Reshaping a nanobody against an AcrR family regulator

The target, an AcrR family transcriptional regulator from Moryella indoligenes: MPSERFFKLAKEKQERILRAGFHEFCRVSVADASINSIIREADISRGSFYTYFEDKMDLLRHIMTKFMKQYEDSVLDFLRQSGGDIFLCARMLYGHCHREFRTEDGLRFMRNIFSDAELMQEMTQSCDAGGYNEMQRRGRAFCARVYQELDHRNYSVDEEQLMYLLPMVFTSTIRCAAIAANCPERVEEVQRNLRHELEILKYGVLRREDREVAEQ

The starting nanobody, 125 residues long: QVQLQESGGGLVQAGGSLRLSCAASGGTISDYVMGWFRQAPGKEREFVAASYDDDGLTYYADSVRGRFTISRDNAKNTVYLEMNSLKPEDTAVYYCAAGKPFFFSYRDEYSYDFWGQGTQVTVSS

Predicted structure:
């Protein structure tokens, strides 16, 4: 976690430091990321960096937390615009992510951070009480917010089921947007594949009458 | 260096309409995400709307959705905010901004690098 001293900085300076970190994590892998490059771009001293952050991973975790909050707020906005239809929300999310991932920095950040299996495993499987438990708490809190906005007239999923449905819908959507951005010639194929995946999640594969009987 | 100048503010009765303009110079608006923010007296500056470049993606705060429309005219290097069904709570200084917000940070005022001086909008009851 960033220090209290970092949060007392003017918001503009906080953002300058985060942007410098973001650019460096786009330029190279997290392992190769240089604190010297970050402090030079942010126009701060090396000593100041260590008064704000324990290490470059502390900076990365804070950048990721901020991006996740902005992502969650935008998804909820898309959900409200769609009248609580999570699948229409997914189409809006696709459009935004497809645009964002077409930028050079967008593709590099996704490759360097989200596609790094060892990094993601370290961030998600840390048994230290703060990291893993915070991700679980955040995911459940986001799900509760989505549940409040969901179109319950058309979708009977309960909050516990939604904890599983949300990642399946949104991960497929983001993955497809990333593929489409990286491979423009495959855009139509990717959109078709996403539509099929979302239809399976929306309707299932067992006939509705057969499914209701089996649950009894 | 991009310079932004807002115009079109003024006094309007509740239910009325205004169109704000933001003329850019020293840069091309098609290179940026363009945003509108507003600040009411005693409040923090808040997001109103954003327009991504030539693919037509636009975003709105919940409080203005359906009433406000952001648009661009690249030939005039100008961004617009069409404000309809105005309410007293829309009273604020409106700021135009340009930047390259990453991911979903288009609502974050600190993701924008260039700012106009602002134009006052006052909505009387």
């Amino acid at each position: 976690m960033p220090s209290e001293r970092f949060f007392k900085l003017a918001k503009e300076k906080q953002e300058r430091i985060l942007r410098a970190g973001f650019h460096e994590f786009c330029r190279v892998s997290v392992a190769d990321a240089s604190i010297n490059s970050i402090i030079r771009e942010a126009d701060i001293s090396r000593g100041s960096f260590y008064t704000y952050f324990e290490d470059k991973m502390d900076l990365l975790r804070h950048i990721m937390t901020k991006f996740m909050k902005q992502y969650e707020d935008s998804v909820l906005d898309f959900l409200r615009q769609s009248g609580g239809d999570i699948f229409l929300c997914a189409r809006m999310l696709y459009g935004h992510c497809h645009r964002e991932f077409r930028t050079e920095d967008g593709l590099r950040f996704m490759r360097n951070i989200f596609s790094d299996a060892e990094l993601m495993q370290e961030m998600t499987q840390s048994c230290d009480a703060g990291g893993y438990n915070e991700m679980q708490r955040r995911g459940r809190a986001f799900c509760a917010r989505v549940y409040q906005e969901l179109d319950h007239r058309n979708y009977s999923v309960d909050e516990e089921q939604l904890m599983y449905l949300l990642p399946m819908v949104f991960t497929s959507t983001i993955r497809c947007a990333a593929i489409a951005a990286n491979c423009p010639e495959r855009v139509e194929e990717v959109q078709r594949n996403l539509r099929h995946e979302l239809e399976i999640l929306k309707y299932g594969v067992l006939r509705r009458e057969d499914r209701e009987v089996a649950e009894q | 260096q991009v310079q932004l100048q807002e115009s079109g503010g003024g006094l309007v009765q509740a239910g009325g309409s205004l169109r704000l303009s933001c003329a850019a110079s020293g840069g091309t608006i098609s290179d940026y995400v363009m945003g509108w923010f507003r600040q009411a007296p005693g409040k923090e500056r808040e997001f109103v709307a954003a327009s991504y470049d030539d693919d037509g993606l636009t975003y709105y705060a919940d409080s203005v959705r359906g009433r406000f429309t952001i648009s661009r005219d690249n030939a005039k290097n100008t961004v617009y905010l069409e404000m309809n069904s105005l309410k007293p709570e829309d009273t604020a200084v409106y700021y135009c901004a340009a930047g390259k917000p990453f991911f979903f940070s288009y609502r974050d005022e600190y993701s924008y690098d260039f700012w106009g001086q602002g134009t006052q909008v006052t909505v009387s009851s």

The site is largely helical. From the nanobody's CDR3 loop, Phe102 and Phe103 lie against target Phe67, while Phe104 sits among target Tyr71, Leu93, His96 and Cys97. CDR2 faces target His96, Arg99 and Arg102, and the framework reaches target Asp77, Arg80 and Gln81. Numbering is sequential along each chain, with no antibody scheme.

All structures and binding outcomes here are computed, and none has been checked by experiment. Each candidate modifies the running best, initially the starting nanobody.

Would swapping the running best for the D108E candidate improve predicted binding?

Result: No, a setback. In CDR3, Asp108 forms a salt bridge with target Lys66. The longer glutamate trades it for a hydrogen bond to target Gln70, probably a poor exchange, and stays near the target's like-charged Glu15.

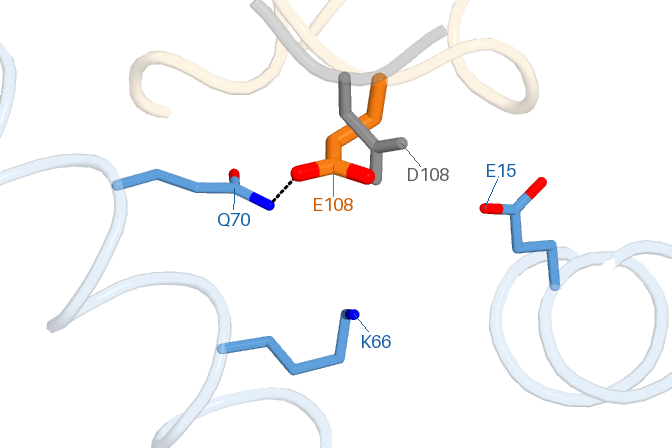
D108E beside target Glu15, Lys66 and Gln70, with the old side chain gray, the new one orange and target residues blue. Only one of the repeated predictions is pictured each time, with dashes for its possible hydrogen bonds; the text goes by what most predictions agree on, which may be fewer bonds.

If F103I and F104Y were the only differences, would binding remain the same?

Result: No, it is predicted to fall sharply. These CDR3 substitutions remove a ring from target Phe67 and Phe101 and add a hydroxyl where Phe104 meets target Leu93 and Cys97. No reliable pose emerges, and either could be responsible.

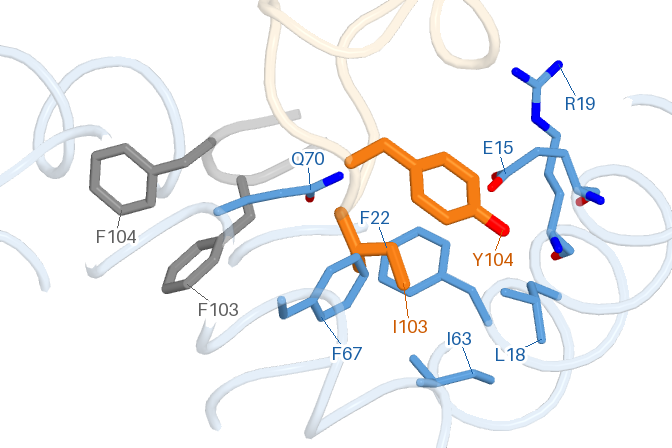
F103I and F104Y overlaid on the earlier pose, near target Phe22, Phe67 and Gln70.

Would the F102V candidate be preferred for engaging the target?

Result: Yes, it is predicted to bind better. Valine keeps contact with target Phe22 and Phe67 but releases Gly106 and Phe109. The binder's Phe103 picks up target Phe109, suggesting that a smaller neighbor gives it room. F102V is carried forward.

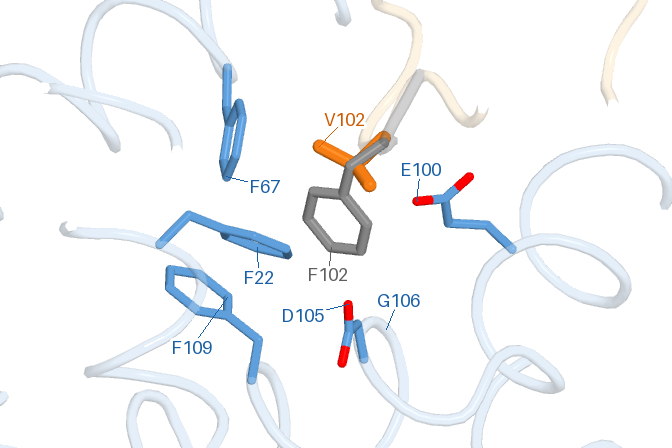
F102V among target Phe22, Phe67, Gly106 and Phe109.

Would adopting D54T and G56D in CDR2 improve predicted binding?

Result: Yes, an improvement. Threonine gives up Asp54's salt bridges to target Arg99 and Arg102, and position 56 has no steady contact before or after. Elsewhere, binder Asp53 regains its bridge to target Arg99 and Phe103 reaches target Gly106. These contacts do not clearly explain the gain. Both substitutions stay.

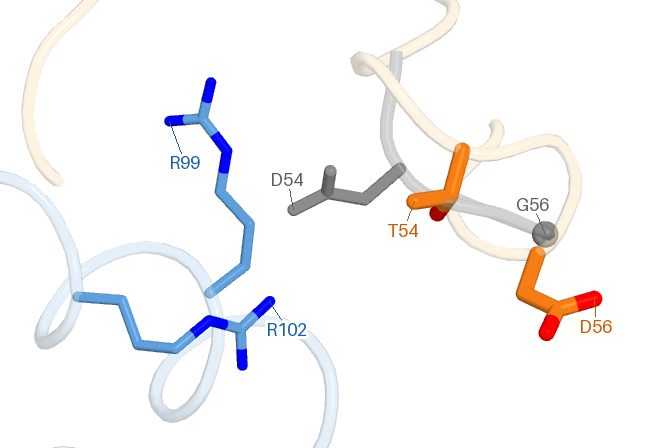
D54T and G56D with target Arg99 and Arg102.

With only F103W and F104L added, would binding stay the same?

Result: No, modeled binding drops steeply. The pose shifts, with tryptophan lying toward target Glu15, Leu18 and Arg19 and losing Phe103's backbone hydrogen bonds to target His96 and Glu100. Leucine replaces Phe104's broad packing with just a backbone bond to target Gln70. The pair apparently fits the original site poorly.

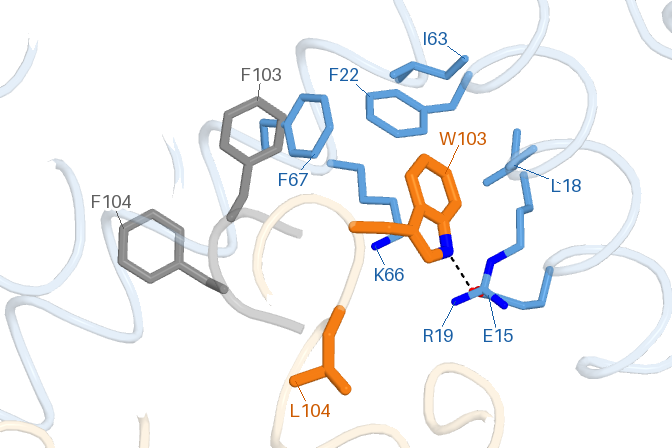
F103W and F104L near target Glu15, Leu18 and Arg19, with the old binder overlaid on the new pose.

Would a candidate with the reversions D56G and V102F be preferred?

Result: No, the running best is predicted to bind better. Position 56 still has no steady partner. Phe102 returns to target Gly106 and Phe109, while Phe103 loses target Phe22. That fits crowding between neighboring rings, though D56G may contribute.

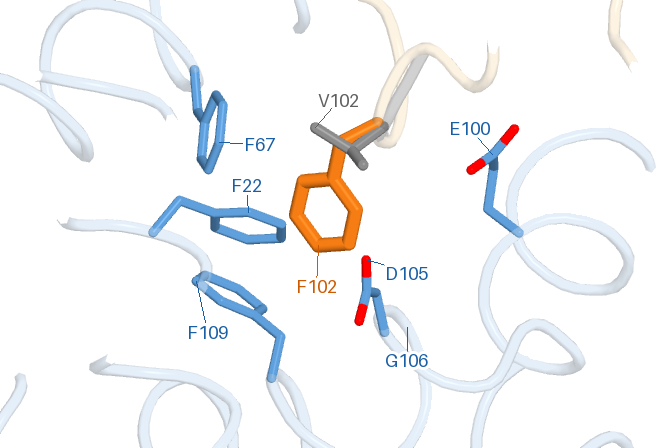
V102F among target Phe22, Phe67, Gly106 and Phe109.

Would switching to V102W and F104Q improve predicted binding?

Result: No, a major setback. Tryptophan adds bulk where valine meets target Phe22 and Phe67, and glutamine puts a polar amide in place of a well-packed ring. Both are plausible liabilities, but there is no dependable pose to inspect.

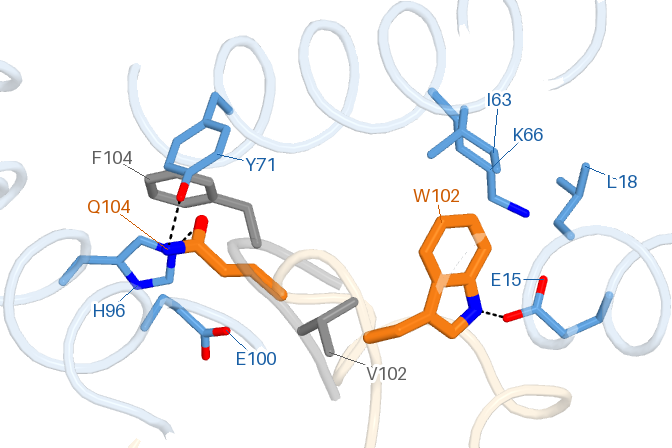
V102W and F104Q with target Leu18, Tyr71 and His96.

If V33I and Y106G were the only changes, would binding hold steady?

Result: No, a large decrease is predicted. Position 33 in CDR1 has little contact either way. Glycine in CDR3 removes Tyr106's hydrogen bond to target Ser74 and its packing against target His96, and may loosen the loop. Binder Phe103 also loses its backbone bond to that histidine.

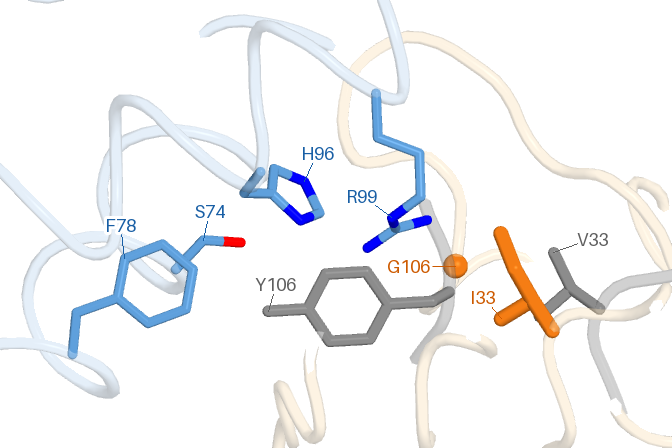
V33I and Y106G with target Ser74, His96 and Arg99.

Would L57T with F103Y be preferred over the running best?

Result: No, the running best is expected to bind far better. Threonine shortens the CDR2 side chain resting on target Arg99, while tyrosine adds a hydroxyl to the ring beside target Phe67 and Phe109. The candidate cannot be placed reliably, leaving the cause unresolved.

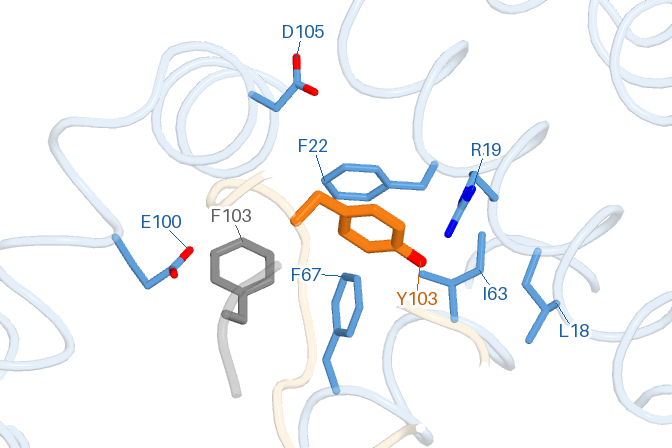
F103Y overlaid on the earlier pose, near target Phe22, Phe67 and Glu100.

Would taking on Y59T and F104M improve predicted binding?

Result: No, a severe setback. In CDR2, Tyr59 lies against target Phe78 and hydrogen-bonds to target His96; in a shifted pose, threonine meets target Asp77 instead. Methionine makes only a backbone bond to target Gln70. Losing both rings probably unseats the binder from the surface around target His96.

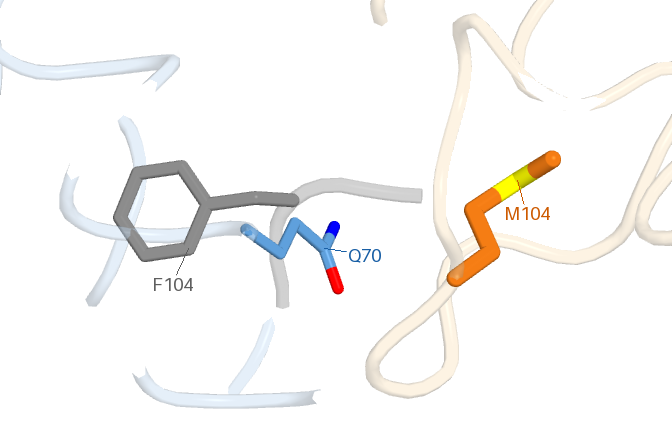
F104M beside target Gln70, with the old binder overlaid on the new pose.

If Y106E were the only difference, would binding remain the same?

Result: No, computed binding is much weaker. Glutamate only grazes target Ser74 and His96, which tyrosine engages through a hydrogen bond and packing. Binder Phe103 again loses its backbone bond to target His96, suggesting that Tyr106 also helps position the loop.

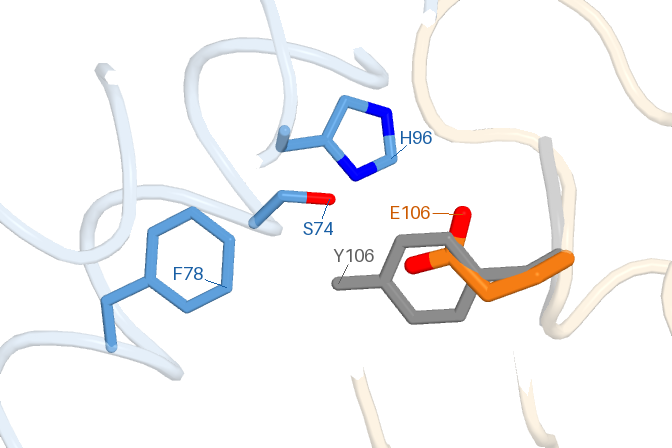
Y106E with target Ser74, Phe78 and His96.

Would the S111P candidate be the preferred binder?

Result: No, predictions strongly favor the running best. Ser111 in CDR3 only brushes target Arg19, so its contacts explain little. Proline restricts the backbone and removes its amide hydrogen, which may distort the loop, but no trustworthy pose confirms this.

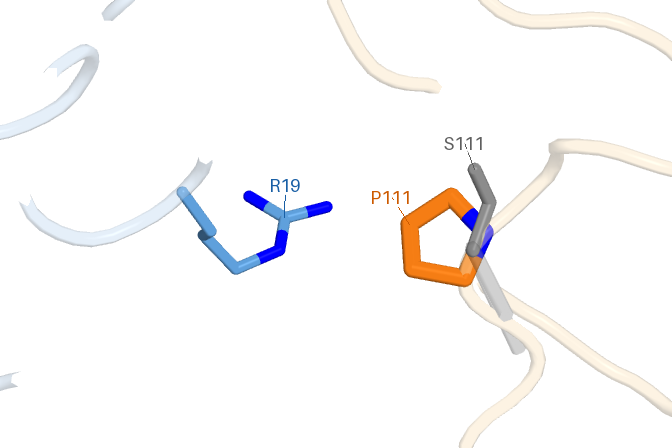
S111P beside target Arg19.

Would moving to F103Q and F104S improve predicted binding?

Result: No, a large step back. Polar side chains replace the rings that cover target Phe67, Phe109, Tyr71 and Leu93. The model finds no convincing placement, plausibly because so much hydrophobic packing is gone.

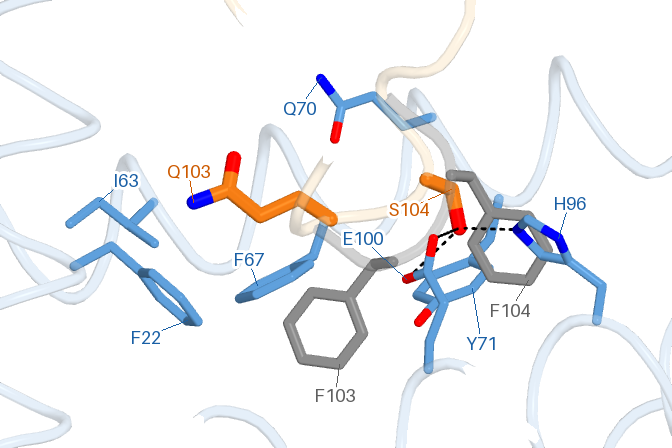
F103Q and F104S with target Phe67, Tyr71 and His96.

With Y52E and V102P as the only substitutions, would binding be unchanged?

Result: No, it is predicted to weaken greatly. Tyr52 in CDR2 rests against target His96 and Arg99, whereas glutamate only hydrogen-bonds to the histidine. As the pose shifts, proline meets target Glu100 instead of valine's partners, Phe22 and Phe67. Lost packing at either position could matter.

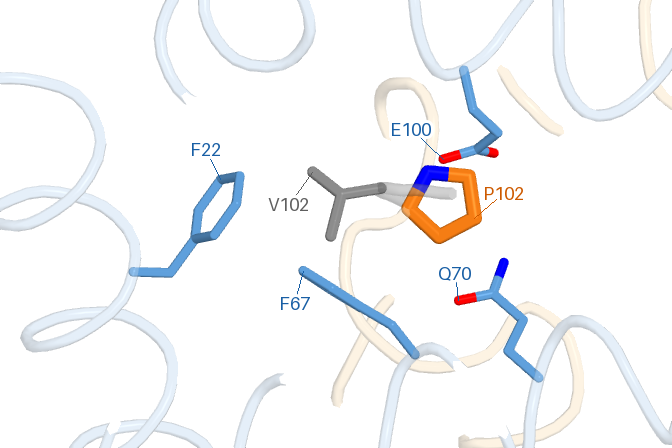
V102P with target Phe22, Phe67 and Glu100.

Would Y52P with Y106R be preferred for engaging the target?

Result: No, the running best has far better predicted binding. Both tyrosines contact target His96. Proline may bend CDR2, and arginine puts a flexible, charged chain in place of a ring, though without a credible pose these remain guesses.

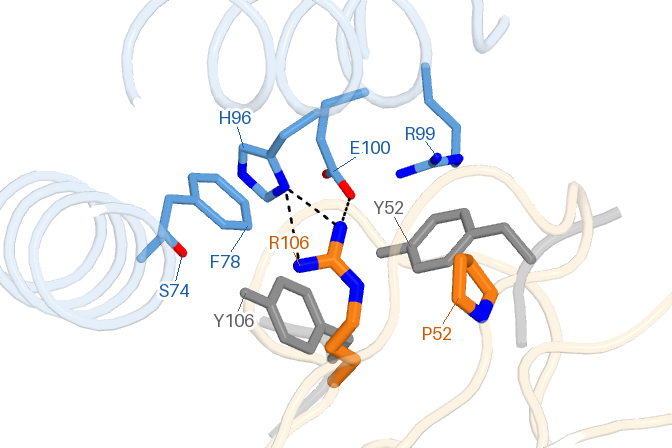
Y52P and Y106R with target Ser74, His96 and Arg99.

Would trading the running best for Y52R and P101K improve predicted binding?

Result: No, a substantial setback. Arg52 forms a salt bridge with target Glu100 but leaves target His96 and sits near the target's like-charged Arg99. Lys101 bridges to target Asp105, replacing a CDR3 proline that has little contact but may brace the loop. The pose shifts, and the new bridges apparently cannot compensate.

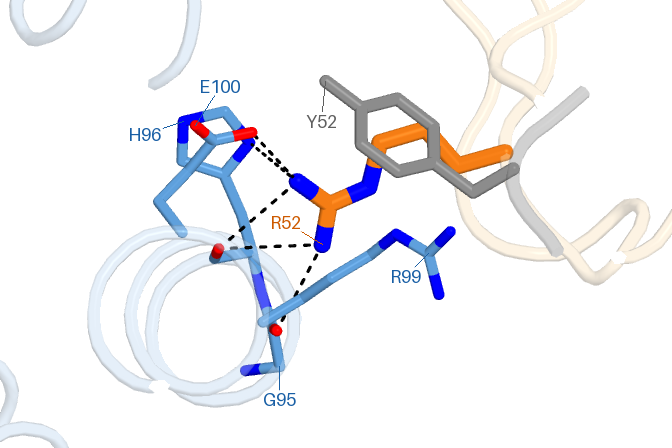
Y52R with target His96, Arg99 and Glu100.

If F103Y and R107K were the only differences, would binding remain the same?

Result: No, it is predicted to increase. Tyr103 keeps the backbone bonds to target His96 and Glu100, gains packing with target Phe101 and Phe114, and hydrogen-bonds to the backbone of target Gly106 and Met110. Nearby in CDR3, Lys107 preserves arginine's salt bridge to target Asp77. The new hydroxyl is a tempting explanation, but F103Y fares badly alongside L57T and is never tested alone. Both substitutions are kept.

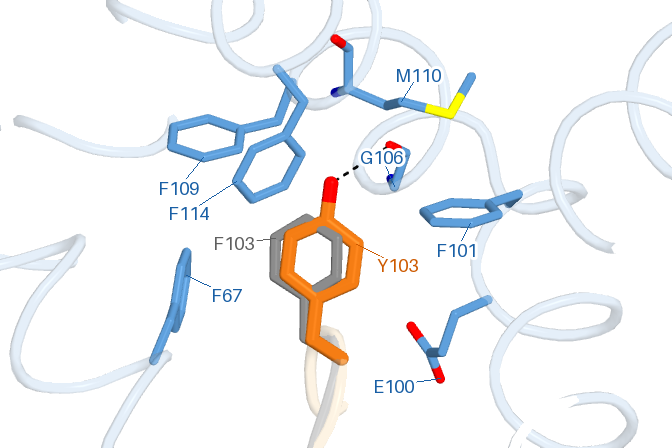
F103Y among target Phe101, Gly106, Met110 and Phe114.

The overall best carries D54T, G56D, F102V, F103Y and R107K. Its interface is confidently modeled, and it is predicted to bind far better than the start.

Its sequence: QVQLQESGGGLVQAGGSLRLSCAASGGTISDYVMGWFRQAPGKEREFVAASYDTDDLTYYADSVRGRFTISRDNAKNTVYLEMNSLKPEDTAVYYCAAGKPVYFSYKDEYSYDFWGQGTQVTVSS

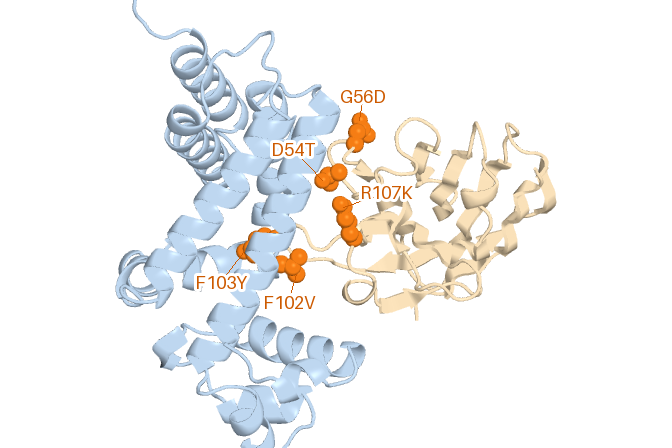
The final complex, with the target pale blue, the binder pale orange and side chains that differ from the start as orange spheres.

What does this target want from a binder? The predictions favor an aromatic core in CDR3: Phe104 against target Tyr71, Leu93 and Cys97, Tyr106 at target Ser74 and His96, and a ring at 103, best as tyrosine paired with Lys107. Beside that core, compact valine at 102 is preferred to phenylalanine.

Around it, the favored designs keep Tyr52 and Tyr59 against target His96 and Leu57 against target Arg99, and benefit from Thr54 and Asp56 together. Binder Asp53, Lys107 and Asp108 supply complementary charges for target Arg99, Asp77 and Lys66, respectively. The predictions argue against lengthening Asp108, placing an acid at 106 or introducing proline at 111. Every candidate that replaces Phe104 or Tyr52 also fares far worse, though always with a second substitution, and added salt bridges appear to be no substitute for that aromatic packing.